A single large aromatic ring, a tyrosine on a helix, stands out at this site among small, flexible and acidic neighbours. It belongs to the target, a bacterial protein containing a HicB-like antitoxin domain, of the kind found in toxin-antitoxin systems. The binder is a nanobody, and both chains are numbered sequentially from their first residue. The structures and the verdicts on binding discussed here are all computed; none has been measured.

Target sequence: MEYTYTVIYEPAEDDGYLVHVPALNGATTHGTTKAEARAMAKDMIQGYIESLLKGGQLPPEESKGAYRGERVTVKIRVSVTV

Starting binder sequence: QVQLVESGGGLVQPGGSLRLSCAASGFTFSSSYMAWFRQAPGKEREGVSWLDGSGNLKTYVDSVKDRFTISRHNANNTVYLQMNMLKPEDTAIYYCAATKRRYIIKLENNYDYWGQGTQVTVSS

Backbone model:
Amino acid sequence: MEYTYTVIYEPAEDDGYLVHVPALNGATTHGTTKAEARAMAKDMIQGYIESLLKGGQLPPEESKGAYRGERVTVKIRVSVTV
Amino acid sequence: QVQLVESGGGLVQPGGSLRLSCAASGFTFSSSYMAWFRQAPGKEREGVSWLDGSGNLKTYVDSVKDRFTISRHNANNTVYLQMNMLKPEDTAIYYCAATKRRYIIKLENNYDYWGQGTQVTVSS
Repeated sequence: MEYTYTVIYEPAEDDGYLVHVPALNGATTHGTTKAEARAMAKDMIQGYIESLLKGGQLPPEESKGAYRGERVTVKIRVSVTV
Repeated sequence: QVQLVESGGGLVQPGGSLRLSCAASGFTFSSSYMAWFRQAPGKEREGVSWLDGSGNLKTYVDSVKDRFTISRHNANNTVYLQMNMLKPEDTAIYYCAATKRRYIIKLENNYDYWGQGTQVTVSS
């Protein structure tokens, strides 16, 4: 299954990037470069969705509204049961 | 083997303060993301505060914002929760939790390691 969410990148005080995903209850990470921040965003989205599916919950819908972030797609293998 | 050991709980009057500590061992503490959860009697366990590996990215549930402060001291492998202006509704067992993932996710099952908890009671 593929899931796509808007990722917001903001400059951090230490010359890196703060990363958050509004649709995933504000899940947050950090990267020291834009490329690292994007990789961390993908890992975070994947981890969030896997945790929800393991707990028997459906992934949330992407946020609606102003589009001011990068849309990031992750591919999740569907686990059997739970 | 990972261990998280909470301490510093106790009985305190409304408006009082407590500082919880969580001593960690058995993993690379400085890169691990840490959290505090709490469970009040008869309620589901809820997230309280979350902290990244550097100690710079901190988040809080709205009900404790401006009263609680999370911090870490990597040299002694300890995370802290300073609790000020305590209210009776803060009464709960407080749990320290850790994940090796390098992101803050507020879902309970994102956390791989848990302490045994420390009781905080706010009562007259």

The tyrosine is Tyr48. Its helix also carries Met40, Asp43, Met44, Gly47, Ser51 and Leu52, with Glu36 nearby and Lys54 and Gly55 further along. Beside it lie a loop with Asn25, Gly26 and Ala27, and a strand with Thr28 and Thr29. Asp14 and Leu18 complete the surroundings. The starting binder is the first running best, and the model cannot place it on the target with any certainty.

Q: Asn109 sits in the binder's CDR3, its longest loop. The first mutant makes the change N109D, giving a neutral side chain a negative charge. How does it compare with the start?

A: Predicted affinity is lower, so the start remains the running best. Neither residue has a reliably modelled position, so no contact can explain the result.

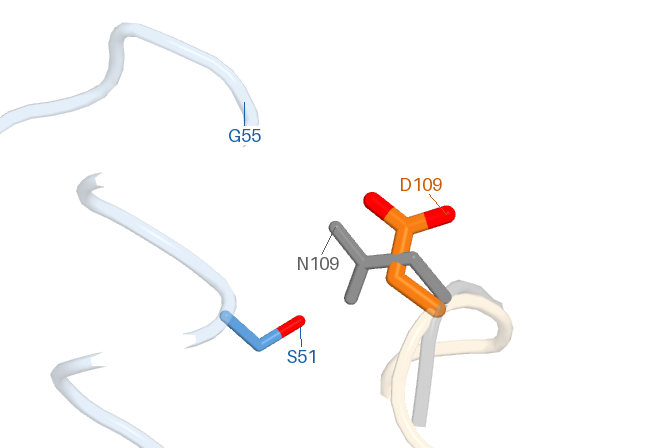
Close-up of N109D near target residues Ser51 and Gly55, with the old side chain in gray, the new one in orange and the target's residues in blue. Here and below, any dashes link polar atoms that lie close in one sampled model; the text follows the consensus of the predictions, so the two can differ.

Q: Tyr103 is also in CDR3. What happens when Y103K replaces its aromatic ring with a flexible, positively charged chain?

A: The mutant is disfavored by the calculation, and the start is kept. Lysine gives up aromaticity and gains charge, but with no dependable pose before or after, which of these matters stays open.

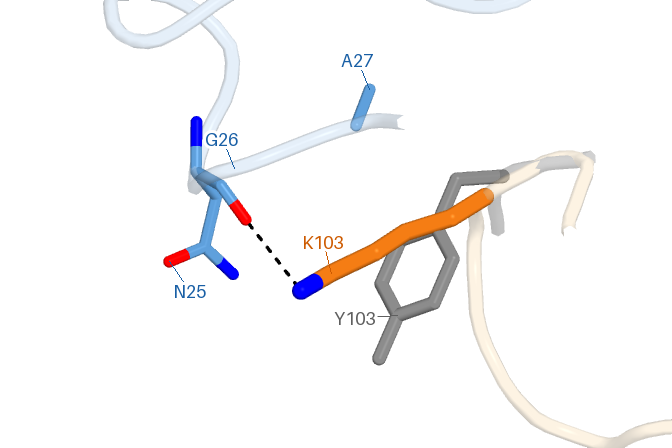
Close-up of Y103K, with the old binder laid onto the new pose, near target residues Asn25, Gly26 and Ala27.

Q: The next mutant pairs two CDR3 changes, Y103F and I105R. One removes only a hydroxyl; the other swaps a nonpolar side chain for a charged one. Does the pair help?

A: It is expected to be a weaker binder than the start, which stays in place. I105R is the more drastic change chemically, but the two were made together and neither position is confidently modelled, so the blame can't be divided.

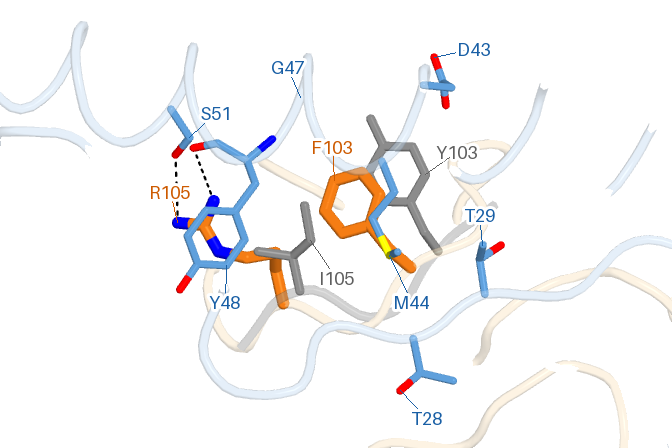
Close-up of Y103F and I105R near target residues Thr28, Thr29, Asp43, Met44, Gly47, Tyr48 and Ser51.

Q: Now Y33G, in CDR1, is combined with L107V, in CDR3. Both changes shrink a side chain, the first drastically and the second slightly. What is the verdict?

A: The pair is predicted to weaken binding, and the start is retained. Lost bulk is a possible reason, but without a trustworthy pose it is only a guess, and the two effects are not separated.

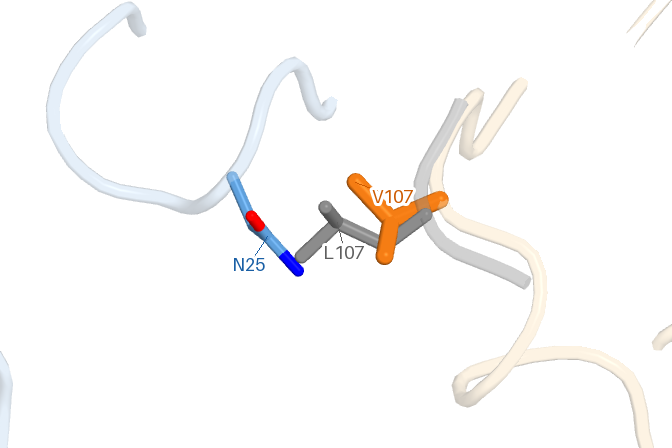
Close-up of L107V, with the old binder laid onto the new pose, near target residue Asn25.

Q: Asn110 is the neighbour of Asn109 in CDR3. How does N110R, which adds length and positive charge, fare?

A: This change is predicted to be damaging, and the running best is still the start. The contacts are again too uncertain to say why.

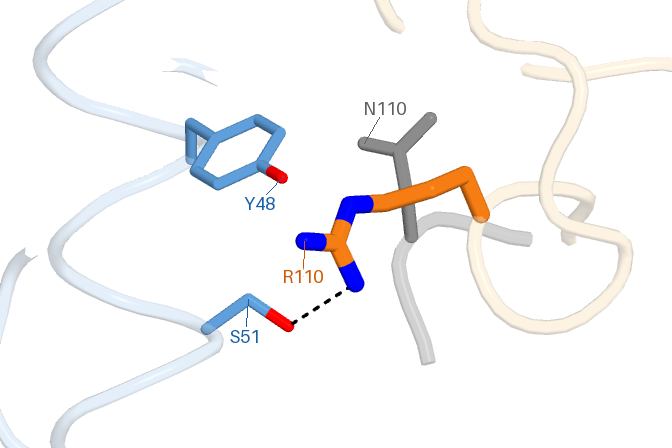
Close-up of N110R near target residues Tyr48 and Ser51.

Q: Another mutant introduces two arginines, N56R in CDR2 and N109R in CDR3. What do two added positive charges do?

A: Predicted affinity is higher, and both changes are carried forward in a new running best. The binder can now be placed: Arg56 forms a salt bridge with the target's Asp14, while Arg109 lies against Ser51, Lys54 and Gly55. Opposite charges plausibly favor the first contact, but the gain belongs to the pair.

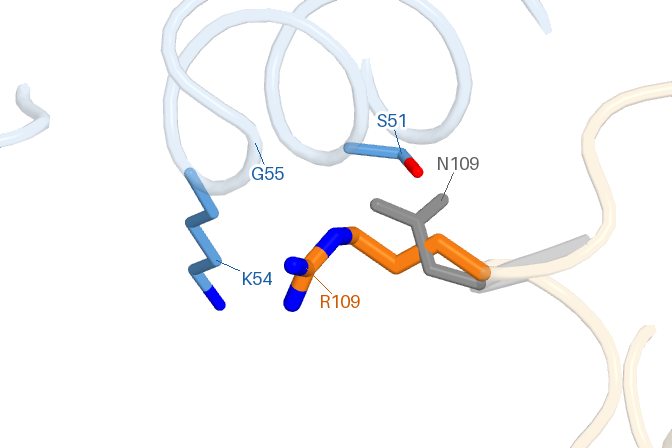
Close-up of N109R near target residues Ser51, Lys54 and Gly55.

Q: On that background, K106P exchanges a long, charged CDR3 side chain for a compact, nonpolar ring. Is this an improvement?

A: It is predicted to strengthen binding by a large margin, and Pro106 joins the running best. Lys106 has only a marginal contact with Asn25, whereas Pro106 sits against Gly26. Elsewhere, Arg102 now reaches Met40 and Ile105 reaches Gly47, though Asn110 loses a hydrogen bond to Ser51. A small nonpolar group probably suits this glycine better than a long charged one.

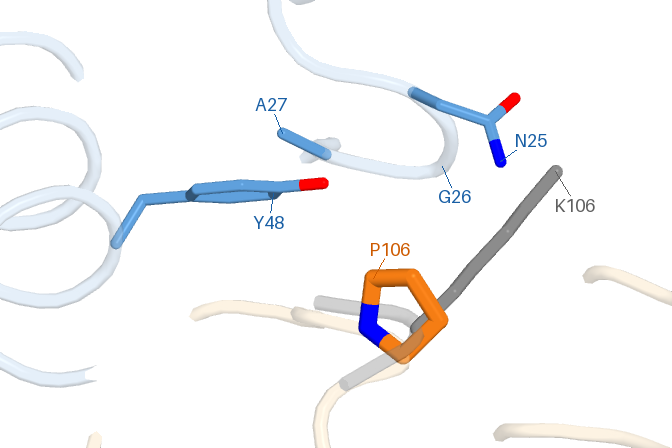
Close-up of K106P near target residues Asn25, Gly26, Ala27 and Tyr48.

Q: Two more CDR3 changes arrive together: R102E, which reverses a charge, and N110S, which shortens a polar side chain. What do they do?

A: The pair is predicted to be tolerated, with affinity about the same, so the running best does not change. Glu102 keeps the hydrogen bond from the binder's backbone to Thr29 but loses Arg102's contact with Met40. Ser110 makes a hydrogen bond to Ser51, where Asn110 has only a faint contact. The loss and the gain may offset each other.

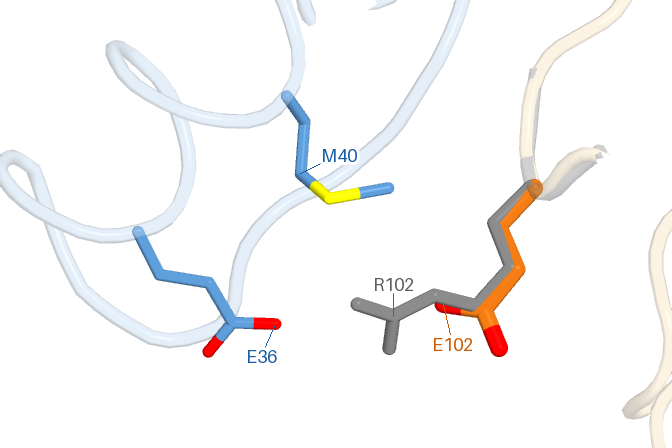
Close-up of R102E near target residues Glu36 and Met40.

Q: I104L, in CDR3, trades one nonpolar side chain for another of the same size but different shape. Does so modest a change matter?

A: It is strongly disfavored by the calculation, and Ile104 stays. Leu104 retains both the backbone-to-backbone hydrogen bond with Thr28 and the side-chain contact with that residue. The one recorded loss is next door, where Ile105 no longer touches Gly47. That seems too little to account for so large a drop.

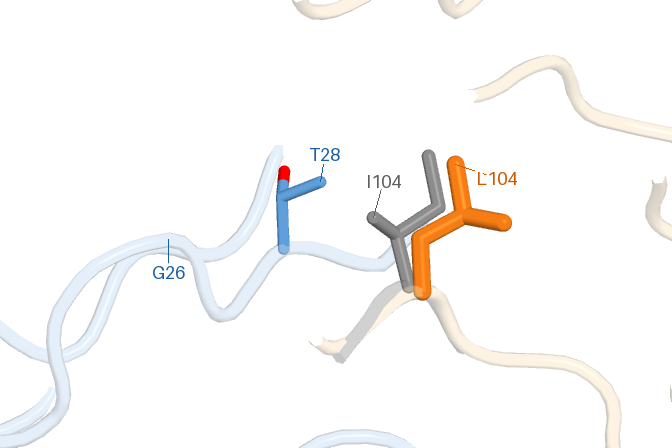
Close-up of I104L near target residues Gly26 and Thr28.

Q: What follows from combining R102G, which removes a whole side chain, with L107S, which replaces a nonpolar side chain with a small polar one?

A: The mutant is expected to be a much weaker binder, and it is set aside. Arg102 had a backbone hydrogen bond to Thr29 and a contact with Met40; Leu107 rested on Tyr48 and Leu52. Neither replacement has a dependable position. Losing nonpolar surface beside Tyr48 and Leu52 may contribute, but the two changes are not told apart.

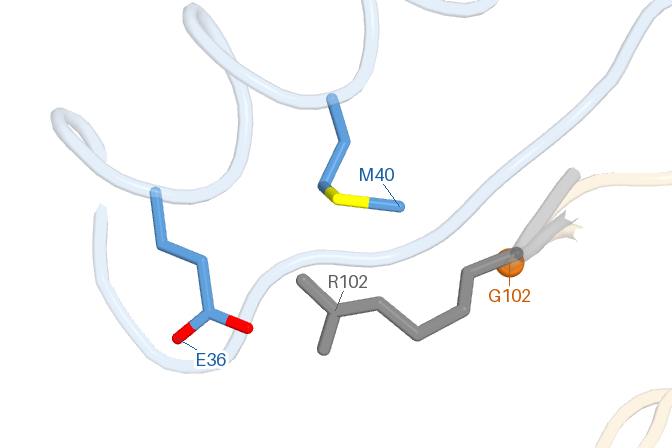
Close-up of R102G near target residues Glu36 and Met40.

Q: Y33L in CDR1 now accompanies P106S in CDR3. One change drops an aromatic ring, the other swaps a compact nonpolar residue for a small polar one. Better or worse?

A: Predicted affinity is far lower, so the running best holds. Tyr33 had only a slight contact with Thr29, while Pro106 sat against Gly26; both replacements lack a reliable pose. The lost proline contact looks the more substantial, though the pairing leaves that unproven.

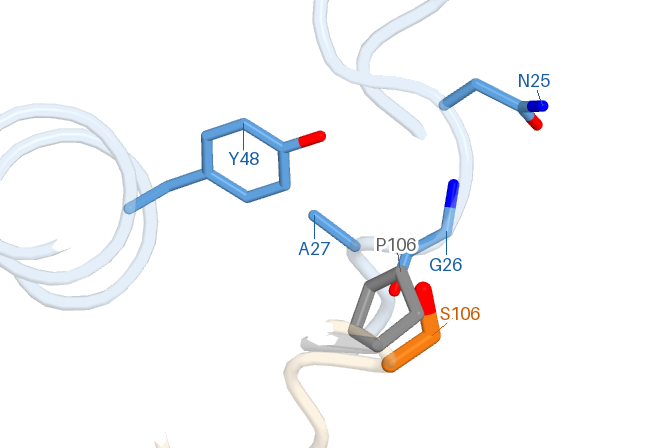
Close-up of P106S near target residues Asn25, Gly26, Ala27 and Tyr48.

Q: L107W puts a large aromatic side chain where CDR3 has a leucine. Does the extra surface pay off?

A: No, this change is predicted to weaken binding, and Leu107 is kept. Trp107 still covers Tyr48 and Leu52 and even adds Ser51, but Ile105 loses its contact with Met44. The larger side chain may disturb its neighbours, which would offset what it gains.

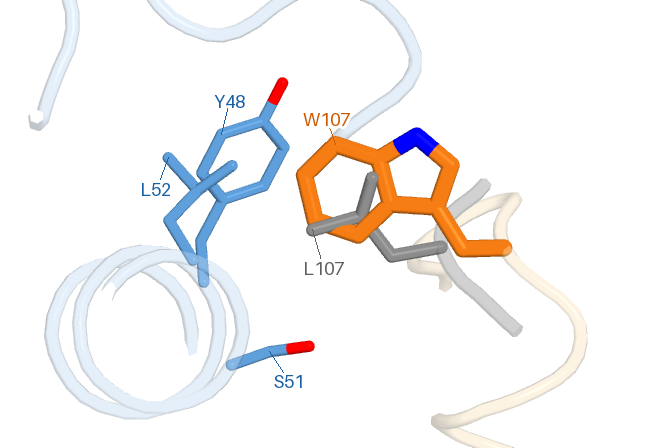
Close-up of L107W near target residues Tyr48, Ser51 and Leu52.

Q: K100P and Y103F, both in CDR3, form the next mutant. What is their combined effect?

A: Together they are predicted to be damaging, and neither is adopted. Residue 100 has no lasting contact with the target in either version, and Phe103 touches Asp43 and Met44 just as Tyr103 does. The contacts therefore leave the loss unexplained.

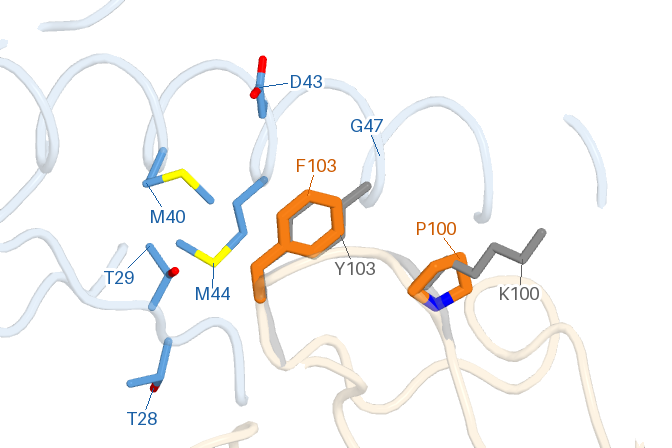
Close-up of Y103F and K100P near target residues Thr28, Thr29, Met40, Asp43, Met44 and Gly47.

Q: R102Y replaces a charged side chain with an aromatic one, while R109K keeps the positive charge in a different form. How does this CDR3 pair do?

A: It is disfavored by the calculation, leaving the running best as it was. Tyr102 keeps the backbone hydrogen bond to Thr29 but loses Met40. Lys109 stays on Ser51 and Lys54 and adds Gly55. The missing Met40 contact is a weak explanation, since R102E lost it too, alongside N110S, with no net change.

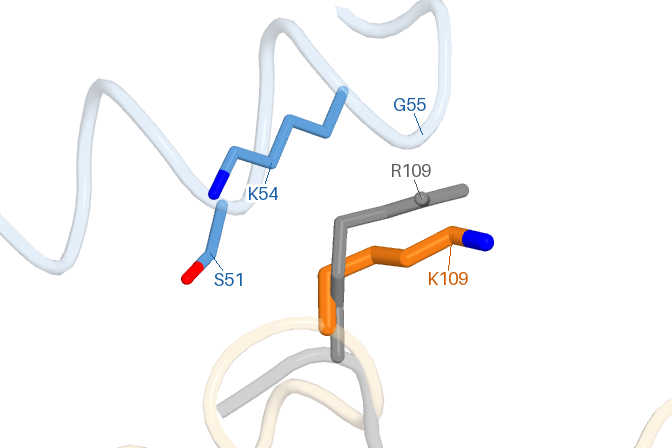
Close-up of R109K near target residues Ser51, Lys54 and Gly55.

Q: L57K places a charge at a nonpolar position in CDR2, and R109N removes one from CDR3. Can the binder absorb both?

A: It is predicted to bind much more weakly, and both changes are dropped. Lys57 keeps Thr28 but loses Thr29. Asn109 gains hydrogen bonds to Ser51, including one to its backbone, yet gives up Lys54. Evidently the added hydrogen bonds don't rescue the prediction; a charge in place of nonpolar Leu57 may be part of the cost.

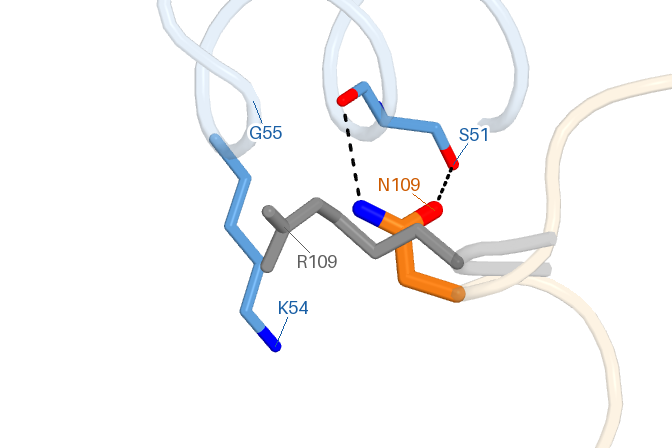
Close-up of R109N near target residues Ser51, Lys54 and Gly55.

Q: P106F keeps position 106 nonpolar but makes it much larger and aromatic. Is nonpolar character enough?

A: Apparently not: the change is predicted to be severely damaging, and Pro106 remains. Its contact with Gly26 disappears, and Phe106 has no trustworthy position. Excess size is a likely reason.

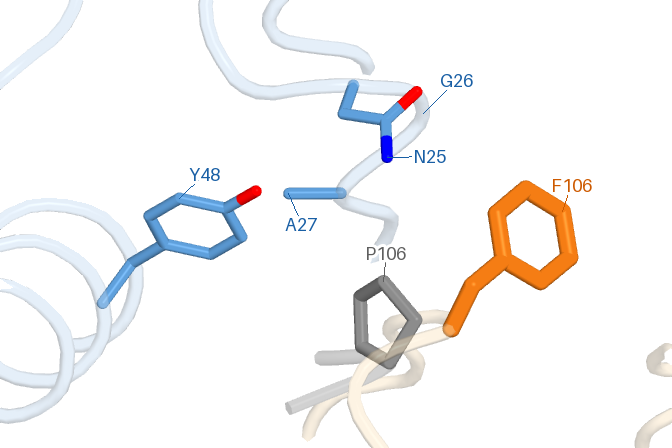
Close-up of P106F near target residues Asn25, Gly26, Ala27 and Tyr48.

Q: If proline is introduced at position 103 instead, as Y103P, what is the result?

A: The calculation expects a far weaker binder, and Tyr103 is kept. Tyr103 rested on Asp43 and Met44, and no dependable contact replaces this. Proline's smaller side chain probably can't cover the same surface.

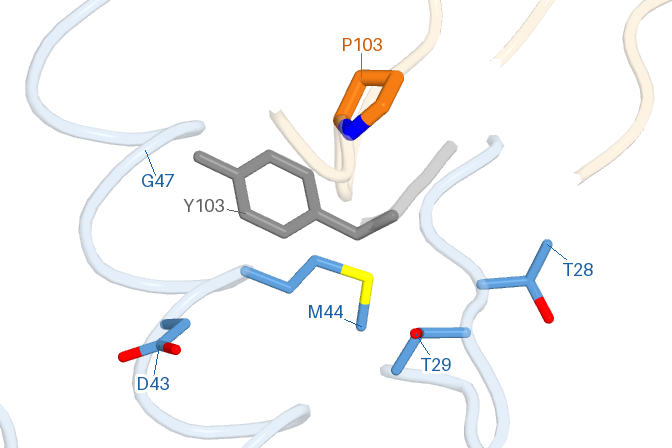
Close-up of Y103P, with the variant laid onto the earlier design's pose, near target residues Thr28, Thr29, Asp43, Met44 and Gly47.

Q: Y103R gives the same CDR3 position a long, positively charged side chain. How does it compare with tyrosine?

A: The change is predicted to be advantageous, and Arg103 enters the running best. It still lies on Asp43 and Met44, and adds a salt bridge with Asp43 and a hydrogen bond to that residue's backbone. Arg101 also gains a salt bridge with Asp43, and Pro106 now touches Tyr48. Positive charge facing an acidic residue is the likely benefit.

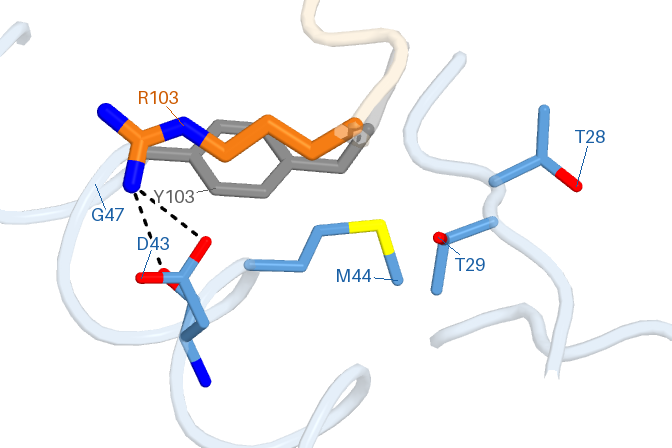
Close-up of Y103R near target residues Thr28, Thr29, Asp43, Met44 and Gly47.

Q: Finally, P106H offers a larger, polar ring at position 106. Does it serve as well as proline?

A: Predicted affinity is much lower, so proline stays. His106 makes a hydrogen bond to the backbone of Asn25 but loses Gly26 and Tyr48, and Arg103 no longer rests against Asp43. One polar contact seems a poor exchange for the nonpolar ones.

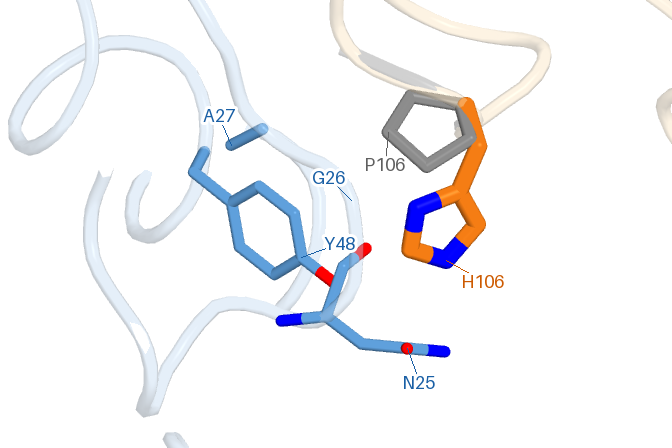
Close-up of P106H near target residues Asn25, Gly26, Ala27 and Tyr48.

The overall best is therefore the mutant carrying N56R, Y103R, K106P and N109R. It is predicted to bind far better than the start, through a confidently modelled interface.

Final binder sequence: QVQLVESGGGLVQPGGSLRLSCAASGFTFSSSYMAWFRQAPGKEREGVSWLDGSGRLKTYVDSVKDRFTISRHNANNTVYLQMNMLKPEDTAIYYCAATKRRRIIPLERNYDYWGQGTQVTVSS

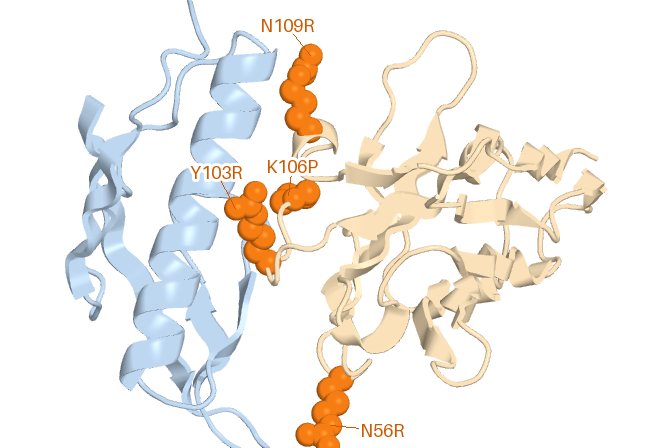
The whole final complex, with the target in pale blue, the binder in pale orange and the side chains that differ from the start as orange spheres.

What does this target want from a binder? The predictions favor a CDR3 that sets nonpolar side chains around Tyr48 and positive ones against the acids. Position 106 gives the clearest lesson: it needs something compact and nonpolar. Proline is favored over lysine, phenylalanine and histidine, each compared singly, and serine also fails, though alongside Y33L. At position 103, arginine facing Asp43 is favored over tyrosine, and proline is to be avoided. Lysine was disfavored there too, but only on the start, before the pose was reliable.

Position 104 calls for isoleucine against Thr28; even leucine is costly, for reasons the contacts don't show. Position 107 suits leucine, beside Tyr48, Ser51 and Leu52. Tryptophan is worse, and serine and valine appear only in losing pairs. Ile105 adds nonpolar contact with Met44, Gly47 and Tyr48, and Arg101 a second salt bridge with Asp43, but neither was tested alone.

Other lessons are shared between changes. Arginines at 56, facing Asp14, and 109, near Ser51, Lys54 and Gly55, are favored as a pair. Leu57 lies against Leu18, Thr28 and Thr29, and a lysine there is suspect, though R109N came with it. Arg102 reaches Met40 and Glu36 in the final model, yet glutamate was tolerated there together with N110S. The broader caution is that an extra hydrogen bond or a larger side chain does not, in these predictions, make up for a disturbed nonpolar fit.